A tryptophan near the start of the target chain stands out at this site, with both helices of a 63-residue minibinder gathered around it. The target is a glutathione transferase from Saponaria officinalis.

Target sequence: MTKWRCANCGDCLYQPFGQVPAFEDDDISLFESRAICRYISEKHANQGNIKLYGTNPLEKASIDQWLEAESQSFNPPTSALVFQLAFAPRMKIKQDEALIKQSKAKLAKVLDVYENRLGDSRYLAGDDFSLADLSHLPNSQYLMDDSEIEELFMSRGNVGRWWGEISSRESWKTVVEMQRTP

Starting binder: METVEDLYREMIEEIEEEKREIRERLGGEEAEVEEEMVRHRYMTPGVIMLLDNLPEDPDFLKR

Predicted complex (target, then binder):
Amino acid sequence: MTKWRCANCGDCLYQPFGQVPAFEDDDISLFESRAICRYISEKHANQGNIKLYGTNPLEKASIDQWLEAESQSFNPPTSALVFQLAFAPRMKIKQDEALIKQSKAKLAKVLDVYENRLGDSRYLAGDDFSLADLSHLPNSQYLMDDSEIEELFMSRGNVGRWWGEISSRESWKTVVEMQRTP
Amino acid sequence: METVEDLYREMIEEIEEEKREIRERLGGEEAEVEEEMVRHRYMTPGVIMLLDNLPEDPDFLKR
């Protein structure tokens, strides 16, 4: 049995909503990428970056807070923008211009909150790179091809600095390279 | 003992299987877009596994 499960299978026993990724090991079956990432970070901490999910309850609470902010506030507008700007035209689906405009406005408000926070903190959840920062990478990378969205990030001094730091990590560059390799 | 590297290889195998299933249904640009969407969903777990599997160079973790 593989540890990762297909989303396109209507009979997938480990993903009740039919979405990827789903994960299973000998002890657990999980869905939702953020939950899977927490589990892997804890279980395999001794094989990599031990600070991804923090080292004490206060750090974990901060990371969880910003992961929820990403999931509830950042992800919805950026997911809509990724689909509308990167995928819909190539699928010959008509772009929803009202949704694009609304989603850019929502993203701008989220980035205003981040700008204030990142004035007091090197990363969203504290002094160290964590899952809270990491969760922003996939959608943001896609959106940097749009000049207006790039300007939303880069016109904000603290957000721009933060993006430069997290997107330049070697691990992320490797993942981006693999995304581009057939 | 299962390693993060093993988990990463298994993830790549699953992605390749999903791509094969897409190619059985679709062709051309439509298949390429759907394959890209599949890869996009795995990017976050991919980063974690590569970070956990990086060399012991202490400066690497600062990037």

Every structure and binding change here is a computational prediction, not an observation. Each trial substitutes binder residues in the parent sequence, the best design so far, and the partners they touch belong to the target.

## Trial 1: Positions 50 and 53

In the binder's second helix, Leu50 rests on target Ser171 and Thr174, while Asn53 grazes Gln47. By your best estimate, does p.Leu50Ile/p.Asn53Asp strengthen, weaken or preserve binding?

Prediction: Preserves it, by this estimate, so the parent sequence stays. Asp53 forms a salt bridge with target Arg169, but Ile50 has no steady partner. Gain and loss may cancel.

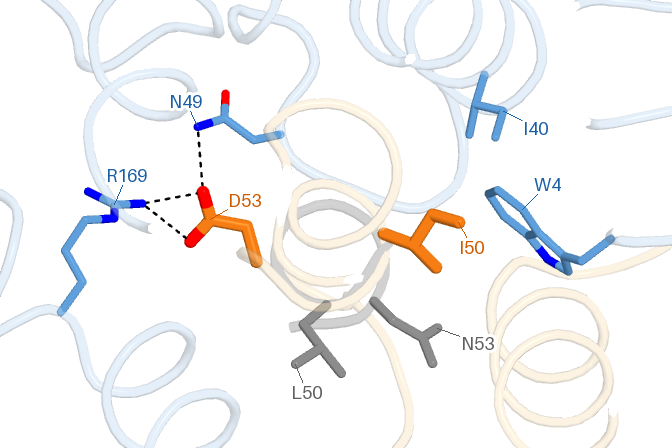
The p.Leu50Ile/p.Asn53Asp site, old binder overlaid on the new pose, with old side chains gray, new ones orange, and target Asn49 and Arg169 blue. Only one of the repeated predictions is pictured each time, with dashes for its possible hydrogen bonds; only those that persist from model to model count as bonds in the text.

## Trial 2: Position 51

Binder Leu51, late in the second helix, touches target Leu52 and Ser171. Would p.Leu51Glu bind weaker than the parent sequence, or stronger?

Prediction: Far stronger, as modelled, and the substitution is kept. Glu51 retains both contacts, adds target Phe129, hydrogen-bonds to Asn49 and Ser171, and forms a salt bridge with Arg169. Glutamate probably fits because its carbon stem still packs while its carboxylate engages polar partners that leucine cannot.

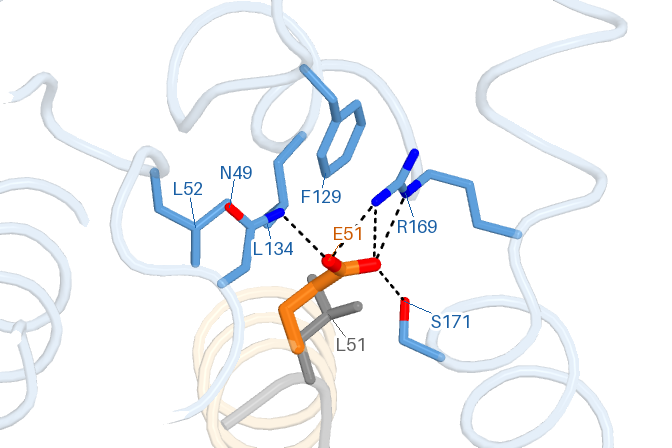
The p.Leu51Glu site with target Asn49, Phe129, Arg169 and Ser171.

## Trial 3: Positions 2, 14 and 43

Binder Glu2 hydrogen-bonds to target Thr2, Glu14 contacts Trp4 and Cys6, and Met43 lies among Pro138, Trp172, Val175 and Gln179. Would p.Glu2Arg/p.Glu14Asp/p.Met43Leu outcompete the parent sequence?

Prediction: No, it is expected to lose, and is dropped. Arg2 turns to target Glu24 and Asp25, Asp14 bonds to the backbone of Trp4 and Arg5, and Leu43 keeps methionine's partners. The rearranged polar contacts may be responsible, but no substitution is isolated.

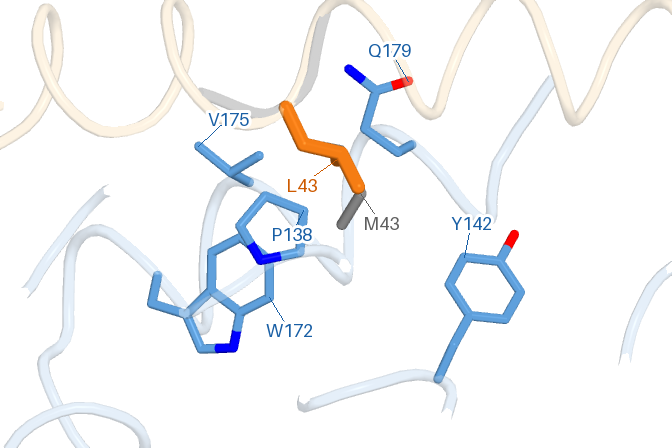
The p.Met43Leu site with target Pro138, Trp172, Val175 and Gln179.

## Trial 4: Positions 36 and 47

Binder Glu36, in the second helix, pairs with target Arg90, leans on Phe87 and hydrogen-bonds to Tyr142 and Gln179. Binder Val47 touches Leu134, Ser171 and Trp172. How does predicted affinity change with p.Glu36Val/p.Val47Leu?

Prediction: Predicted affinity falls sharply, and the parent sequence stays. No reliable pose emerges, leaving the new contacts unknown. Losing the carboxylate, crowding position 47, or both could be responsible.

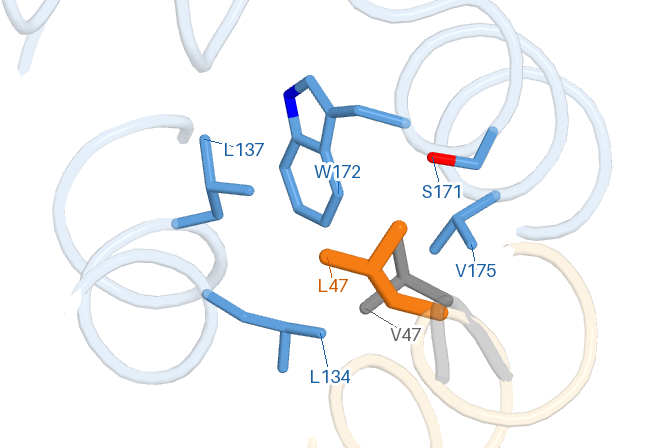
The p.Val47Leu site with target Leu134, Leu137 and Trp172.

## Trial 5: Positions 36 and 51

Binder Glu36 and Glu51 form salt bridges with target Arg90 and Arg169, respectively. What's the likely effect of p.Glu36Asn/p.Glu51Ile?

Prediction: Likely a large loss in computed binding, so neither is kept. The binder cannot be placed with confidence. Neither replacement is charged, so giving up both bridges is a plausible cause.

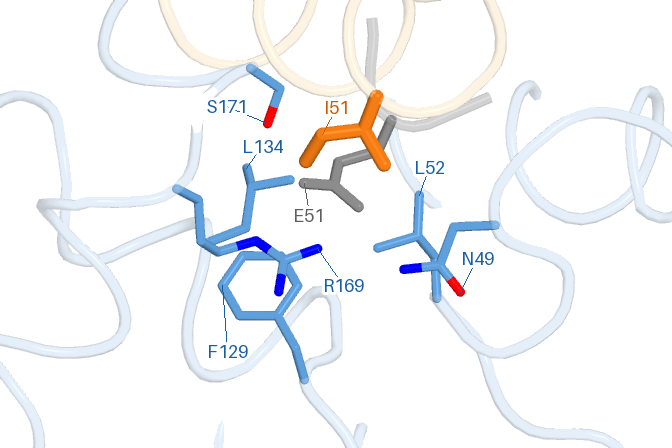
The p.Glu51Ile site with target Asn49, Arg169 and Ser171.

## Trial 6: Positions 1 and 18

Binder Met1 has no lasting partner, and Glu18, in the first helix, touches target Cys6. If you don't mind my asking, does p.Met1Gln/p.Glu18Tyr reduce the binder's hold?

Prediction: No, the modelled hold is about the same, and the parent sequence stays. Gln1 remains free, while Tyr18 keeps target Cys6 and hydrogen-bonds to its backbone. The added bond brings no evident benefit.

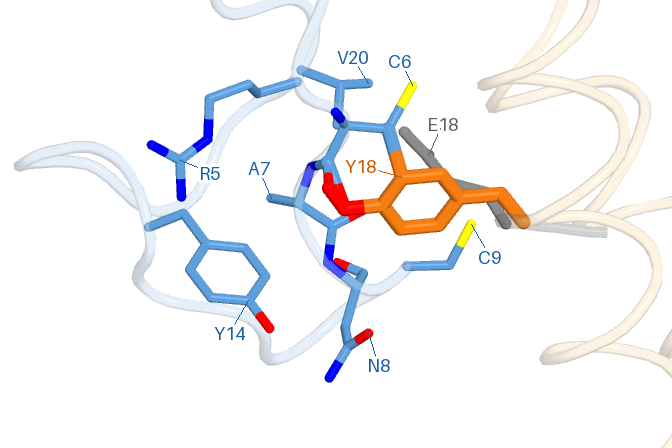
The p.Glu18Tyr site with target Arg5, Cys6 and Val20.

## Trial 7: Positions 10, 52 and 55

Binder Glu10 brushes target Thr2, Lys3 and Trp4, Asp52 shares a backbone hydrogen bond with Gly48, and loop residue Pro55 has no steady partner. Would you estimate that p.Glu10Ser/p.Asp52Ile/p.Pro55Asp strengthens, weakens or preserves binding?

Prediction: Strengthens, by this estimate, and all three carry forward. Ile52 keeps the backbone bond, adds another to target Gln47, and settles against Ile40, His44 and Gln47. Ser10 and Asp55 gain no contacts, so the new nonpolar packing is the likeliest cause, though it is not tested alone.

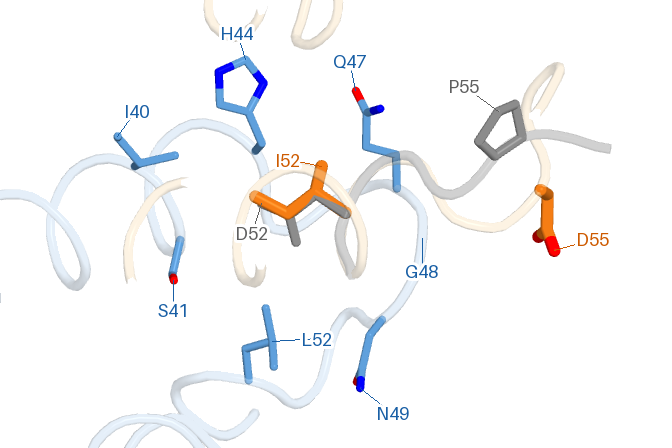
The p.Asp52Ile/p.Pro55Asp site with target Ile40, His44, Gln47 and Gly48.

## Trial 8: Positions 32 and 51

Binder Glu32 makes no stable contact, whereas Glu51 bonds to target Asn49, Ser171 and Arg169. Would p.Glu32Gln/p.Glu51Arg bind weaker than the parent sequence, or stronger?

Prediction: Far weaker, as modelled, and it is discarded. Gln32 only skims target Arg90. Arg51 loses the hydrogen bonds and brings positive charge beside Arg169, suggesting that repulsion replaces attraction. Neighbouring binder Ile52 also loses packing.

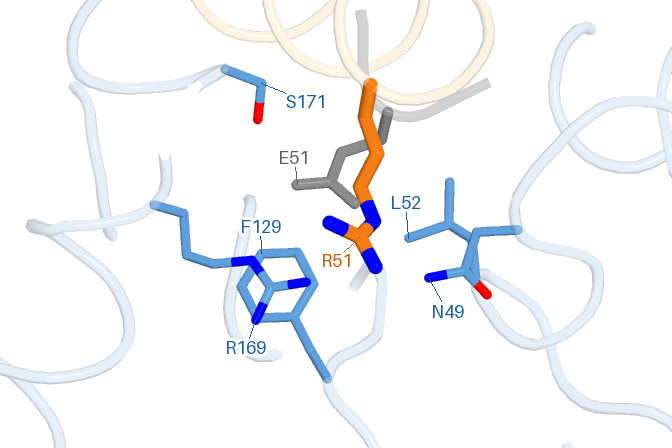
The p.Glu51Arg site with target Asn49, Arg169 and Ser171.

## Trial 9: Positions 2, 18 and 29

Binder Glu2 hydrogen-bonds to target Thr2, Glu18 touches Cys6, and Glu29 pairs with Arg90. Would p.Glu2Asp/p.Glu18Tyr/p.Glu29Gln outcompete the parent sequence?

Prediction: No, it is expected to lose, and is set aside. Asp2 gives up a hydrogen bond and approaches the like charge of target Asp26. Tyr18 shifts to Val20, and Gln29 touches Arg90 without a salt bridge. Since Tyr18 is tolerated in trial 6, the electrostatic changes at 2 and 29 are likelier causes.

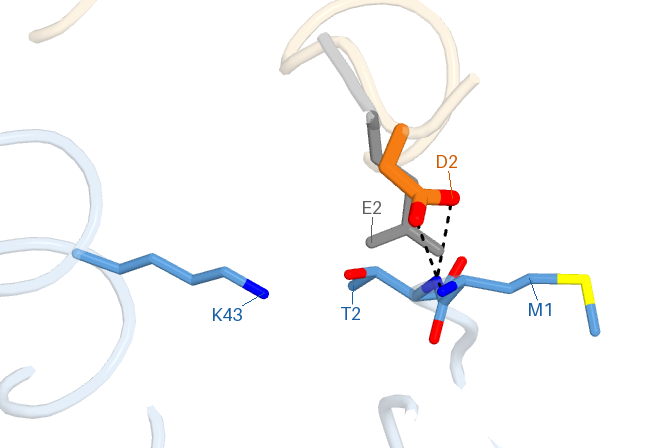
The p.Glu2Asp site with target Met1, Thr2 and Lys43.

## Trial 10: Positions 4 and 40

Binder Val4 touches target His44. Midway along the second helix, binder His40 lies against Pro138 and Tyr142 and hydrogen-bonds to Asn139. How would you describe the change in predicted affinity from p.Val4Ile/p.His40Phe?

Prediction: Predicted affinity rises, and both are kept. Ile4 still touches target His44. Phe40 loses the hydrogen bond but keeps histidine's neighbours and reaches Val82. This largely nonpolar patch may prefer a hydrophobic ring, although Ile4 could contribute.

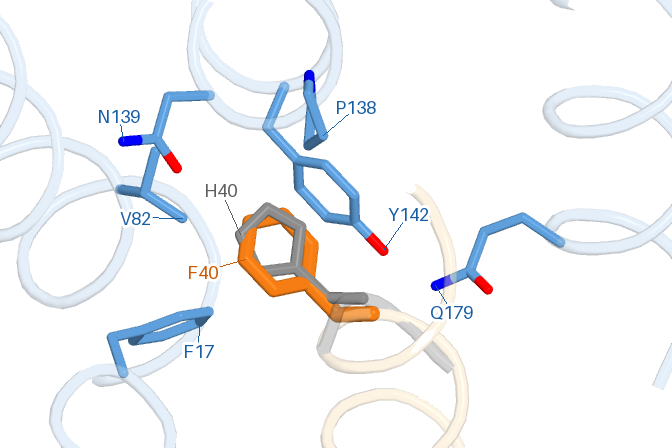
The p.His40Phe site with target Val82, Pro138, Asn139 and Tyr142.

## Trial 11: Positions 11 and 44

Binder Met11 rests on target Trp4, while Thr44 lightly touches Cys37, Leu134 and Pro138. What's the likely effect of p.Met11Phe/p.Thr44Arg?

Prediction: Likely a large loss in computed binding, so the parent sequence stays. There is no dependable pose to inspect. A long, charged arginine may fit poorly among those nonpolar residues, or the rigid Phe11 may crowd target Trp4.

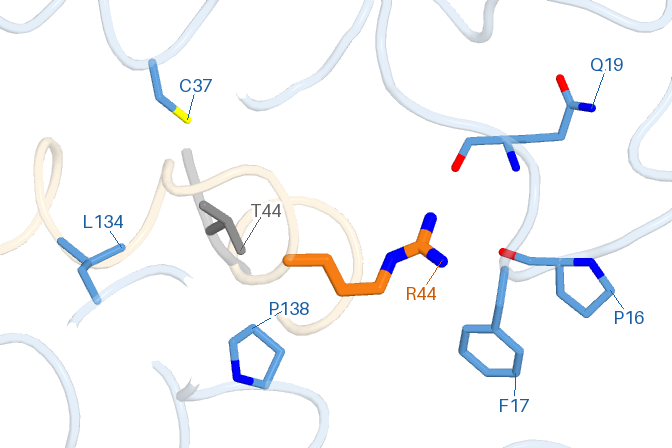
The p.Thr44Arg site, variant overlaid on the earlier pose, with target Cys37, Leu134 and Pro138.

## Trial 12: Positions 21 and 48

Binder Glu21 lacks a steady partner, and Ile48 sits against target Cys37, Leu131 and Leu134. May I ask whether p.Glu21Arg/p.Ile48Leu loosens the binder's hold?

Prediction: No, the predicted hold is essentially unaffected, and neither is adopted. Arg21 reaches target Cys6. Leu48 keeps Cys37 and trades the leucines for Ile40, apparently an even exchange of hydrophobic contacts.

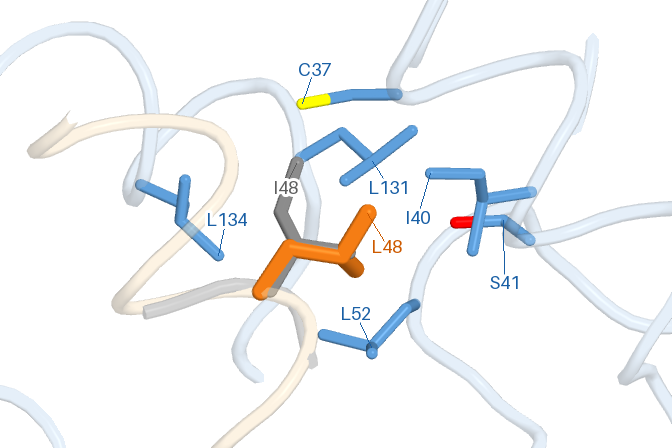
The p.Ile48Leu site with target Cys37, Ile40, Leu131 and Leu134.

## Trial 13: Positions 44 and 51

Binder Thr44 grazes target Cys37, Leu134 and Pro138, while Glu51 bonds to Asn49, Ser171 and Arg169. By your estimate, does p.Thr44Ser/p.Glu51Phe strengthen, weaken or preserve binding?

Prediction: Weakens, by this estimate, and the pair is dropped. Ser44 makes only glancing contact. Phe51 lies against target Phe129, Leu134, Arg169 and Ser171, but this packing probably cannot repay the lost salt bridge and hydrogen bonds.

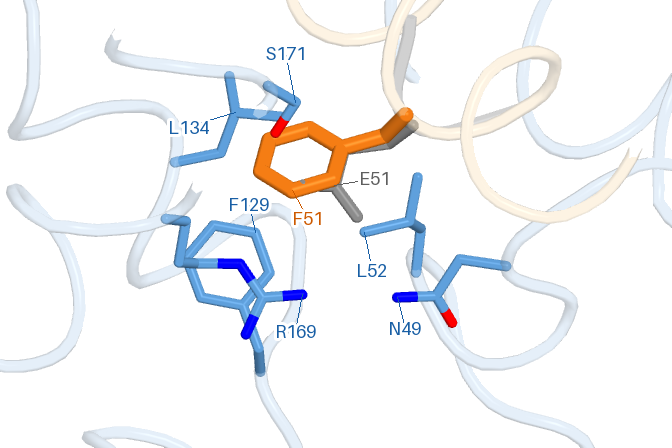
The p.Glu51Phe site with target Phe129, Leu134, Arg169 and Ser171.

## Trial 14: Positions 45 and 48

Binder Pro45, within the second helix, touches target Trp4, and Ile48 meets Cys37, Leu131 and Leu134. Would p.Pro45Tyr/p.Ile48Leu bind weaker than the parent sequence, or stronger?

Prediction: Stronger, as modelled, and both carry forward. Tyr45 keeps target Trp4 and extends to Pro21, Ser33, Ile36 and Cys37, while Leu48 touches Cys37, Ile40 and Leu134. Leu48 appears without gain in trial 12, which points to Tyr45 but does not isolate it. Its ring probably fills unused space, and removing proline may steady the helix.

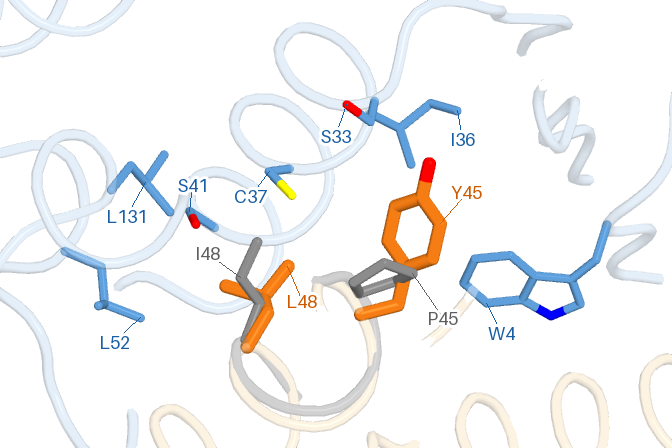
The p.Pro45Tyr/p.Ile48Leu site with target Trp4, Ser33, Ile36 and Cys37.

## Trial 15: Positions 4 and 51

Binder Ile4 touches target His44, and Glu51 holds its network with Asn49, Ser171 and Arg169. Would p.Ile4Val/p.Glu51Leu, restoring both starting residues, outcompete the parent sequence?

Prediction: No, it is expected to lose, and is discarded. Val4 keeps target His44 and adds a backbone bond to Gln47. Leu51 retains packing but no polar bonds, and binder Ile52 loses contacts too. Given trial 2, the missing carboxylate is the probable cause.

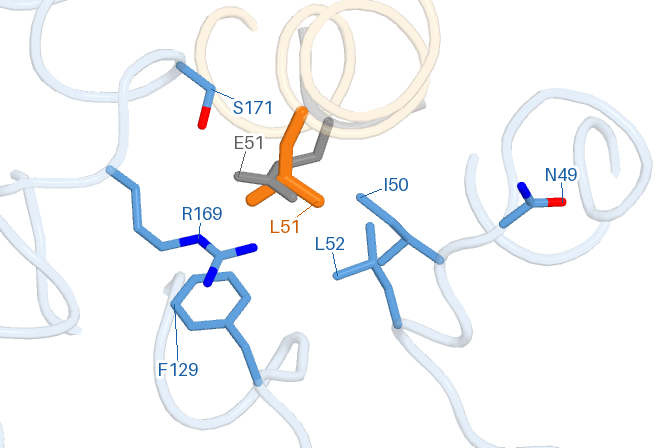
The p.Glu51Leu site with target Leu52, Phe129, Arg169 and Ser171.

## Trial 16: Positions 12, 42 and 54

Binder Ile12 has no stable contact, Tyr42 rests on target Trp4 and Pro21, and Leu54 skims Gly48 and Asn49. What happens to predicted affinity with p.Ile12Leu/p.Tyr42Phe/p.Leu54Tyr?

Prediction: Predicted affinity holds steady, and the parent sequence stays. Leu12 remains free, Phe42 keeps target Trp4 but loses Pro21, and Tyr54 reaches Glu170. The hydroxyl at 42 seems dispensable, unless the new loop contact compensates.

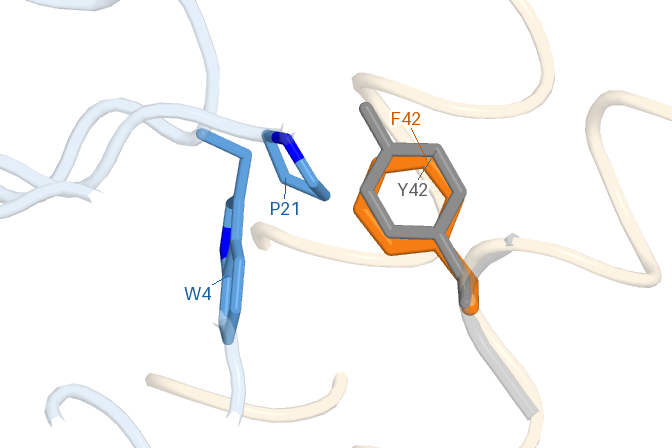
The p.Tyr42Phe site with target Trp4 and Pro21.

## Trial 17: Positions 14 and 21

In the binder's first helix, Glu14 and Glu21 both pair with target Arg5, and Glu14 also touches Trp4. What's the likely effect of p.Glu14Phe/p.Glu21Arg?

Prediction: Likely no real change in computed binding, so neither is kept. Both salt bridges disappear and Arg21 finds no lasting partner, but Phe14 spreads over target Trp4, Arg5 and Cys6. Aromatic packing may offset the loss.

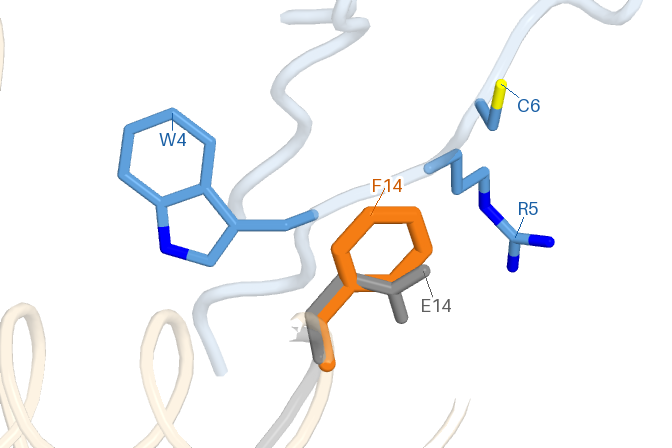
The p.Glu14Phe site with target Trp4, Arg5 and Cys6.

## What does this target want?

The best design comes from trial 14 and is predicted to bind far better than the start. It carries p.Val4Ile/p.Glu10Ser/p.His40Phe/p.Pro45Tyr/p.Ile48Leu/p.Leu51Glu/p.Asp52Ile/p.Pro55Asp.

Final binder: METIEDLYRSMIEEIEEEKREIRERLGGEEAEVEEEMVRFRYMTYGVLMLEINLDEDPDFLKR

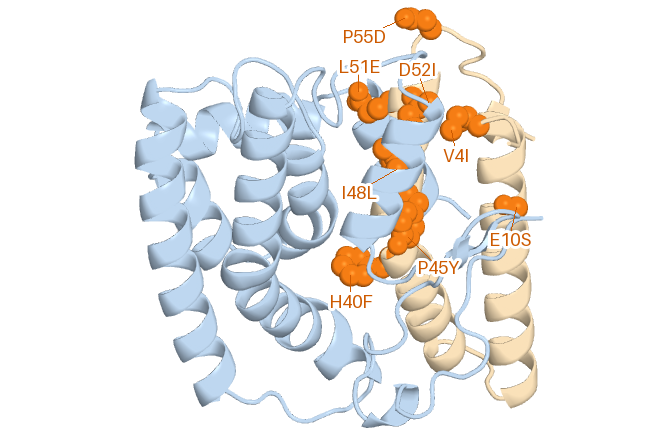
The final complex, target pale blue and binder pale orange, with side chains that differ from the start as orange spheres.

The predictions most clearly favor glutamate at binder position 51, facing target Arg169, Asn49 and Ser171. Along the same helix they favor hydrophobic packing: Phe40 near target Val82 and Tyr142, Tyr45 between Trp4 and Cys37, and Ile52 against Ile40 and His44. Each of these three arrives with other substitutions, so its own share is inferred. Binder Met43, Val47 and leucine or isoleucine at 48 complete the nonpolar face, while Glu36 pairs with target Arg90. The first helix covers target Trp4 with Leu7 and Met11, and appears more permissive at 14, 18 and 21.

The predictions argue against a hydrophobic or positive residue at 51. On evidence from combined substitutions only, they also discourage replacing Glu2 or Glu36, enlarging Val47, or pairing phenylalanine at 11 with a bulky, charged residue at 44.